# Reshaping a minibinder against V-type proton ATPase subunit F

The target is eukaryotic V-type proton ATPase subunit F: MTTAFKDRNLLAVIGDEDTITGLLLAGIGHVERGKKNFLVVDSKTQVSAIEATFQEYTERKDIAILLINQHVAEKIRPTVDKYTQAFPALLEIPSKDHPYDPSKDSILKRVQKLFGD

The starting design is a 70-residue minibinder: NEELSEEEEEEEELREFIKFMKRFIKKQLRNFIKILEELYKKAKGPEDEEKRERIREFIEFLNYPIDLVN

The predicted pose of the binder on its target:
Amino acid sequence: MTTAFKDRNLLAVIGDEDTITGLLLAGIGHVERGKKNFLVVDSKTQVSAIEATFQEYTERKDIAILLINQHVAEKIRPTVDKYTQAFPALLEIPSKDHPYDPSKDSILKRVQKLFGD
Amino acid sequence: NEELSEEEEEEEELREFIKFMKRFIKKQLRNFIKILEELYKKAKGPEDEEKRERIREFIEFLNYPIDLVN
Repeated sequence: MTTAFKDRNLLAVIGDEDTITGLLLAGIGHVERGKKNFLVVDSKTQVSAIEATFQEYTERKDIAILLINQHVAEKIRPTVDKYTQAFPALLEIPSKDHPYDPSKDSILKRVQKLFGD
Repeated sequence: NEELSEEEEEEEELREFIKFMKRFIKKQLRNFIKILEELYKKAKGPEDEEKRERIREFIEFLNYPIDLVN
């Protein structure tokens, strides 16, 4: 029996400044125990930093949901598409300037692979 | 004369964006659950017992985060 379900109570966010600002005001993505639960991505942010943070958040055992702007997910699409862990739940979200395109979201394929061999 | 200032308009736009985003996240969580439910229906044999149990646990988990977003 895994305890991941009961130990996970945080939300993490990888996204642009507008998205992070809005979600922080809603109480999502704050600093906890000296760790940030968010990464602000701008034009200067290296793809390697995005990938490293994605790996860190998906390996943490206290994060329930990882939110990522879809336009940021596109920069690391192979990594996102290969993500098949149930926890944290990975959700692609729109930003103010970048609408969500469901055809780019791999959620169906990822969940099918997780369980559907 | 009775129009909102630019600052008040920007604050209202931010509040509407937050409401939209919370609703969108909940919609995405419900979609995740729907996908899991379809997989559960397909897992019918005794060889799939552990898979069914894992799927049920994840559905219960995803219902919990919906409350966190509220």

The site is largely hydrophobic. Binder helix 1 runs from target Gly22 and Leu23, across Leu91, Ile93 and Pro94, to Ile107 and Val111. Binder helix 2 covers target Phe115, Phe87 and Phe5. All structures and binding effects here are model predictions, not experimental findings.

Each step makes one or two swaps in the binder and is compared with the parent sequence, meaning the best design so far.

## 1. Y64W

Binder Tyr64, on helix 2, rests against target Phe5. With tryptophan there, the design performs about the same in silico, and the swap is not kept. The larger ring also reaches target Arg8 and Asn9, so extra contact alone need not bring a gain.

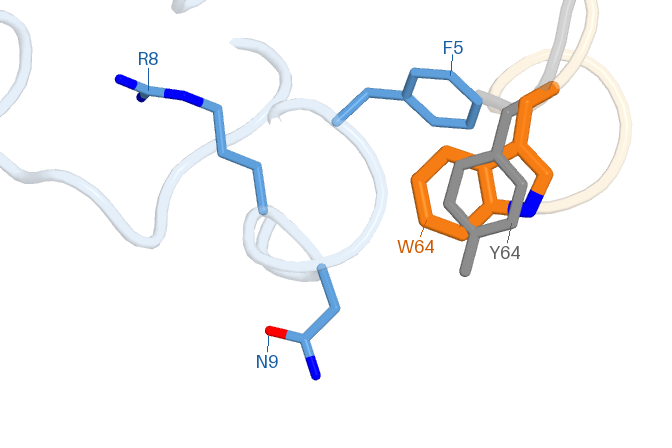
Y64W is shown with the old side chain in gray, the new one in orange, and target Phe5, Arg8 and Asn9 in blue. Each close-up shows one of several predicted models, with close polar atoms joined by dashes; the text counts only contacts that most of the models share.

## 2. F24Y + R54I

Binder Phe24 sits against target Ile93, Pro94 and Tyr100, while binder Arg54 leans on target Phe115. The pair underperforms in silico and is dropped. No reliable pose emerges to show new contacts. Burying a hydroxyl at position 24 could be costly, but either swap may be responsible.

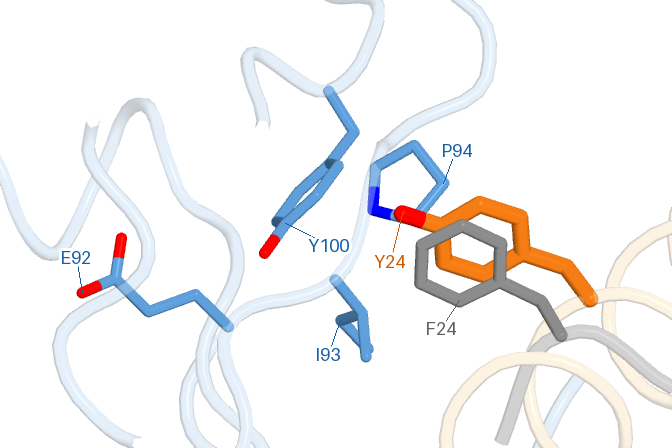
F24Y is shown beside target Glu92, Ile93, Pro94 and Tyr100.

## 3. L36F + K51I

Binder Leu36 touches target Val111 and Phe115. Binder Lys51 lies against that same Phe115 and hydrogen-bonds to its backbone. This variant underperforms in silico, so the parent sequence stays. Its placement is uncertain, though isoleucine cannot make lysine's side-chain hydrogen bond, and phenylalanine may crowd the target helix.

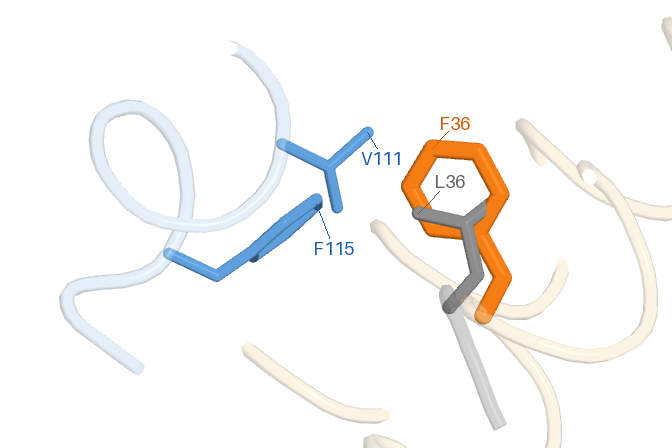
L36F is shown with target Val111 and Phe115.

## 4. M21L + P65N

Binder Met21 nestles among target Leu23, Ile93 and Pro94, and binder Pro65 meets target Ile65. Together the swaps outperform the parent sequence in silico, and both carry forward.

Both new residues keep the old partners. Binder Glu13 gains a salt bridge to target Lys96 and binder Phe17 shifts from target Thr19 to Ser95, while contacts with target Leu25 and Gln112 disappear. Leucine may fill its pocket with less flexibility, and removing proline may relax helix 2, but the effects cannot be separated.

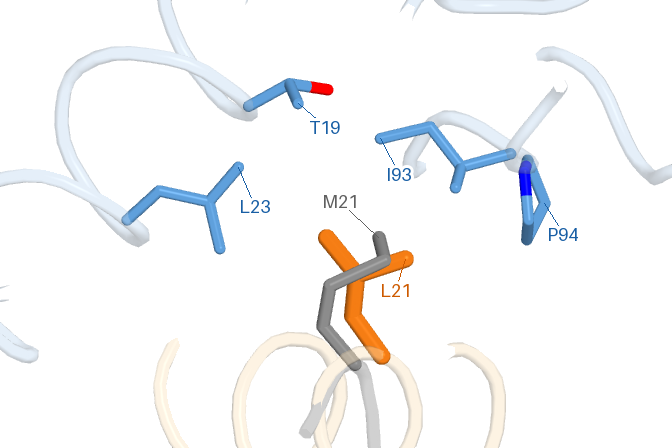
M21L is shown among target Thr19, Leu23, Ile93 and Pro94.

## 5. F32M

In the parent sequence, binder Phe32 on helix 1 contacts target Ile107, Arg110 and Val111. Methionine outperforms it in silico and is kept. It holds on to Ile107 and Val111 but leaves Arg110, and binder Leu14 picks up target Asp18. A flexible chain probably fits these branched aliphatic residues more easily than a rigid ring does.

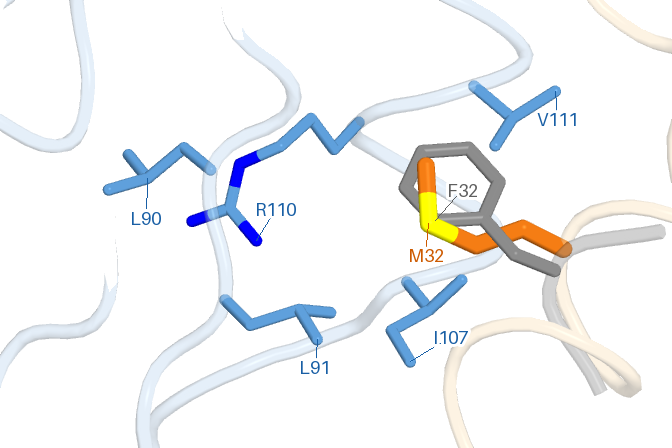
F32M is shown near target Leu91, Ile107, Arg110 and Val111.

## 6. F24W + F61M

Binder Phe24 faces target Ile93, Pro94 and Tyr100, and binder Phe61 sits among target Phe5, Arg8, Ala64 and Phe87. The result underperforms by a wide margin in silico and is discarded.

Tryptophan keeps the same neighbors, but methionine retains only Phe5 and Phe87, and contacts elsewhere with target Ala89 and Leu91 are lost. An underfilled pocket at position 61 is plausible, although bulk at 24 may contribute.

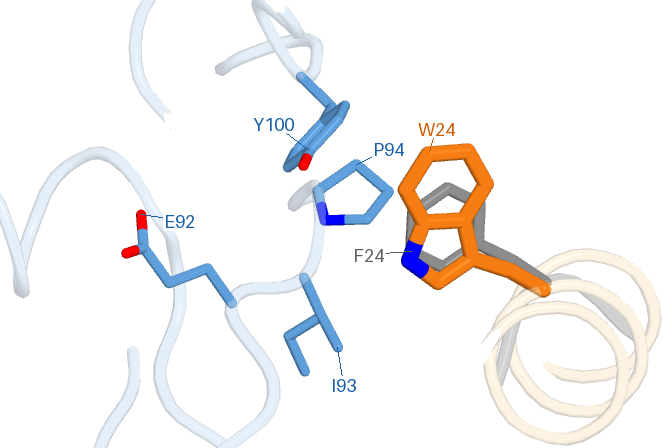
F24W is shown against target Glu92, Ile93, Pro94 and Tyr100.

## 7. I18Y + K51E

Binder Ile18 lies over target Gly22, and binder Lys51 hydrogen-bonds to the backbone of target Phe115. In silico the combination underperforms, and neither swap is kept.

Tyrosine spreads onto target Leu23, Ala26 and Ile28, while glutamate loses the hydrogen bond and only grazes Phe115. The cost could come from that lost bond or from a large ring wedging the helices apart.

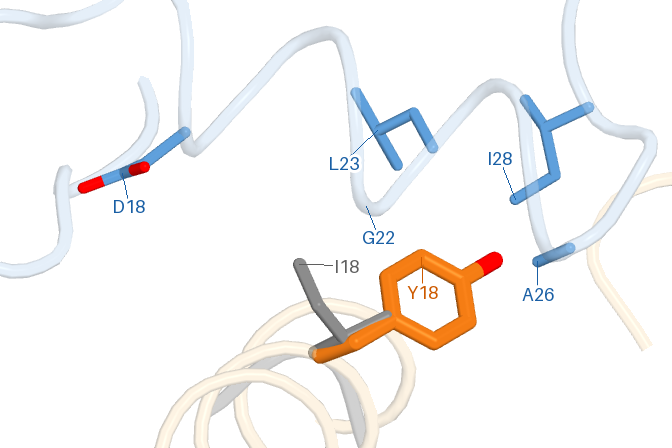
I18Y is shown with target Gly22, Leu23, Ala26 and Ile28.

## 8. F17M + Q28L

Binder Phe17 covers target Ser95 and Lys96, and binder Gln28 touches target Leu91 and Ile107. The variant underperforms in silico, leaving the parent sequence in place. Methionine leaves the target loop and merely brushes Asp18, Thr19 and Gly22, whereas leucine keeps glutamine's partners. Losing the ring's cover over that loop is one possible cause.

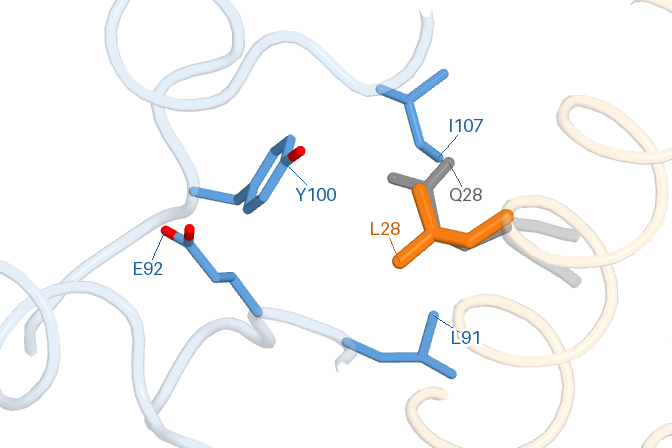
Q28L is shown among target Leu91, Glu92, Tyr100 and Ile107.

## 9. I25V + M32F

Binder Ile25 reaches target strand residues Leu67, Leu91 and Ile93, while binder Met32 meets target Ile107 and Val111. These swaps underperform in silico and are dropped. Valine reaches only Leu67, and phenylalanine adds target Leu91 and Arg110. The result fits the preference for methionine in step 5, and the shorter valine may also leave a gap.

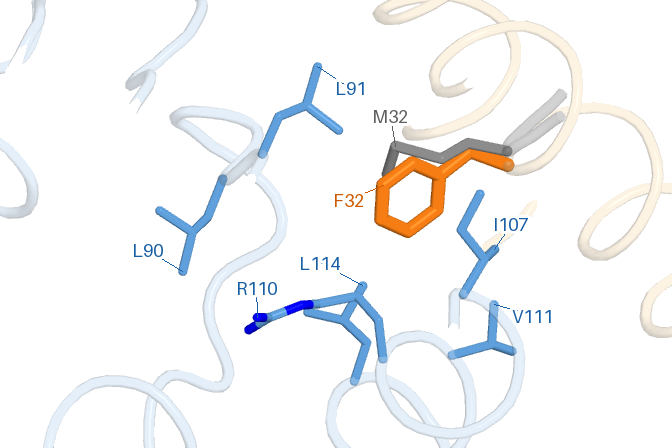
M32F is shown beside target Leu91, Ile107, Arg110 and Val111.

## 10. I25T + F61Y

Binder Ile25 rests on target Leu67, Leu91 and Ile93, and binder Phe61 on target Phe5, Arg8, Ala64 and Phe87. The design underperforms heavily in silico and is set aside. It has no dependable pose, but both swaps put hydroxyls into mostly nonpolar surroundings, where shedding water may go uncompensated.

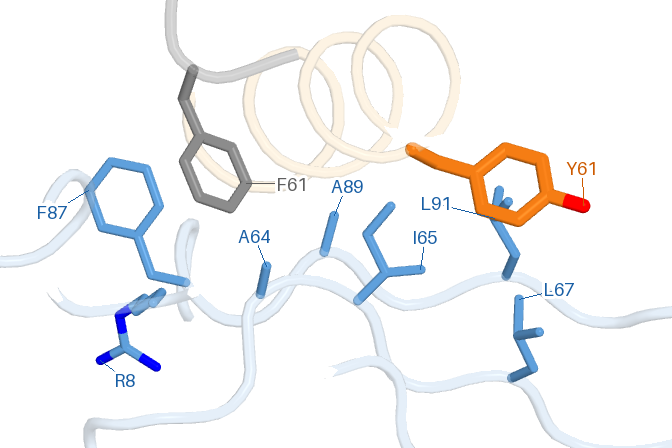
F61Y is laid onto the earlier design's pose, near target Arg8, Ala64, Ile65, Phe87 and Ala89.

## 11. N65Y

Binder Asn65 now only skims target Arg8, Ala64 and Ile65. Tyrosine underperforms in silico, so asparagine stays. The ring settles against target Leu11 and Ile65, but binder Ile25 loses target Ile93, and binder Gln28 loses target Leu91 and Ile107. A local gain on helix 2 may come at the expense of how helix 1 sits.

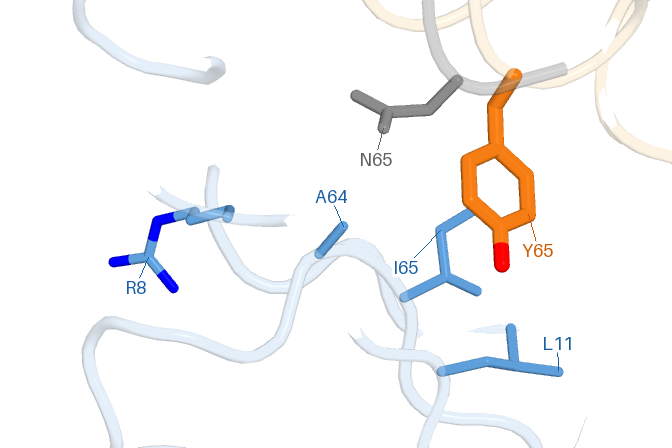
N65Y is shown with target Arg8, Leu11, Ala64 and Ile65.

## 12. I18V + L62Q

Binder Ile18 contacts target Gly22, while binder Leu62 hardly reaches target Ala89. This pair outperforms the parent sequence by a large margin in silico, and both swaps carry forward.

Their own contacts hardly change. Elsewhere, binder Gln28 hydrogen-bonds to target Tyr100, binder Tyr64 bonds to the backbone of target Arg8, and binder Phe61 gains target Ala89. Some helix 1 contact with target Leu91 and Ile93 is lost. Valine may allow a closer fit over glycine, and glutamine may suit a partly exposed position, but the contacts do not clearly explain so large a gain.

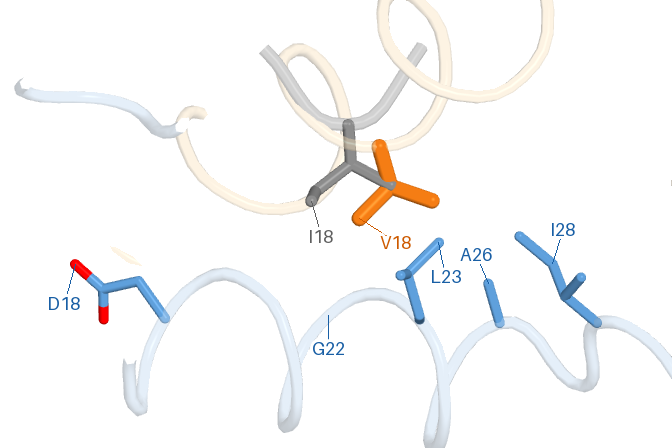
I18V is shown near target Asp18, Gly22, Leu23 and Ala26.

## 13. V18L + L36F

Binder Val18 sits on target Gly22, and binder Leu36 on target Val111 and Phe115. Enlarging both underperforms in silico, and the parent sequence stands. Leucine adds target Leu23 and Ala26, while phenylalanine keeps the same partners. Crowding at either position would fit steps 3 and 7, though neither swap is tested alone.

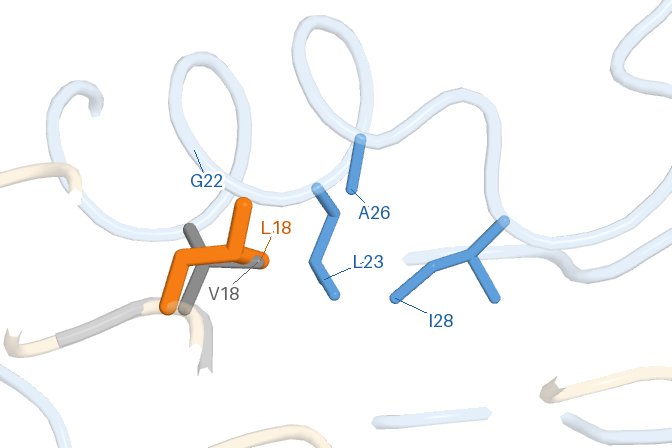
V18L is shown beside target Gly22, Leu23, Ala26 and Ile28.

## 14. E13D + E57L

Binder Glu13 now makes only glancing contact with target Lys96, as does binder Glu57 with target Thr2, Ala4, Phe5 and Phe87. The variant roughly ties in silico and is not adopted. Aspartate still grazes Lys96 and leucine just brushes Phe5, suggesting that these rim positions contribute little.

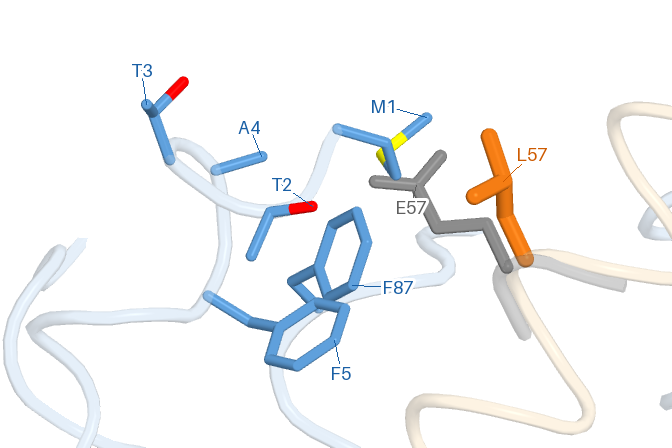
E57L is shown near target Thr2, Ala4, Phe5 and Phe87.

## 15. F61W

Binder Phe61 is surrounded by target Phe5, Ala64, Phe87, Pro88 and Ala89. In silico, tryptophan underperforms, so phenylalanine remains. The new ring trades target Ala64 for Ala86, which suggests it is too large to sit the same way in this pocket.

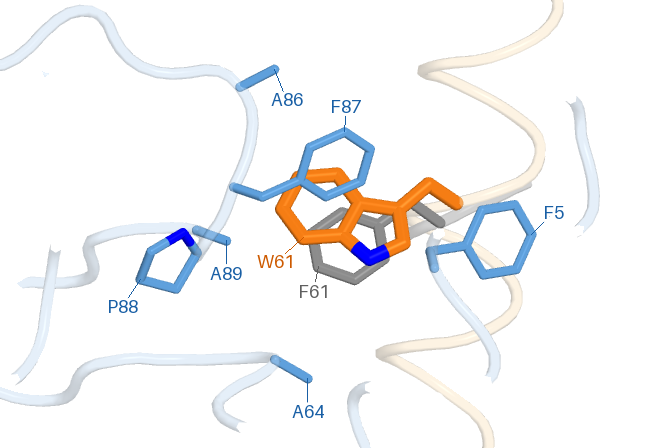
F61W is shown among target Phe5, Ala64, Ala86, Phe87, Pro88 and Ala89.

## 16. E10V

Binder Glu10, on helix 1, has no lasting contact with the target. Valine performs about level with it in silico and is not kept. It finds no steady partner either, probably because the position lies outside the interface.

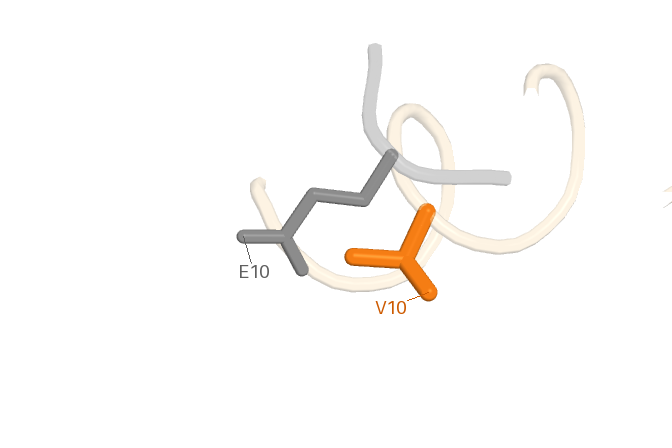
E10V is shown with no target residue close enough to be drawn.

## The resulting design and what the target wants

The best design carries I18V + M21L + F32M + L62Q + P65N: NEELSEEEEEEEELREFVKFLKRFIKKQLRNMIKILEELYKKAKGPEDEEKRERIREFIEFQNYNIDLVN

It far outperforms the starting design in silico, and its interface is predicted with confidence.

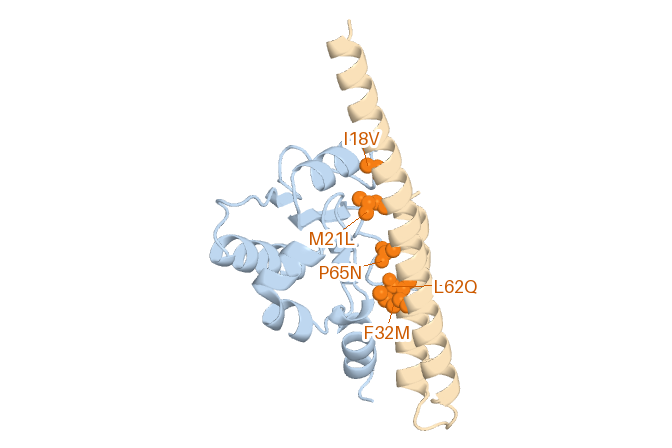
The final complex is shown with the target in pale blue, the binder in pale orange, and side chains that differ from the start as orange spheres.

The predictions favor a hydrophobic stripe along binder helix 1. Val18 lies over target Gly22, Leu21 and Phe24 flank target Pro94, and Ile25 and Leu29 cover target Leu67 and Leu91. Flexible Met32 meets target Ile107 and Val111, and is the only improvement isolated by a single swap. Alongside this stripe, binder Phe17 covers the target's Ser95–Lys96 loop, and binder Gln28 offers target Tyr100 a polar partner.

On helix 2, the predictions favor phenylalanine at 61, between target Phe5 and Phe87, and asparagine over tyrosine at 65. Binder Lys51, Arg54, Ile55 and Phe58 join helix 1's Leu36 around target Phe115. Binder Arg54 and Tyr64 supply hydrogen bonds to the backbones of target Leu114 and Arg8, respectively.

The clearest things to avoid are phenylalanine at binder position 32, tryptophan at 61 and tyrosine at 65. Paired swaps also argue, less directly, against extra bulk at 18, 24 and 36, a smaller or polar residue at 25, and replacing Lys51. Overall, predicted binding favors side chains sized to their pockets over those that simply touch more of the target.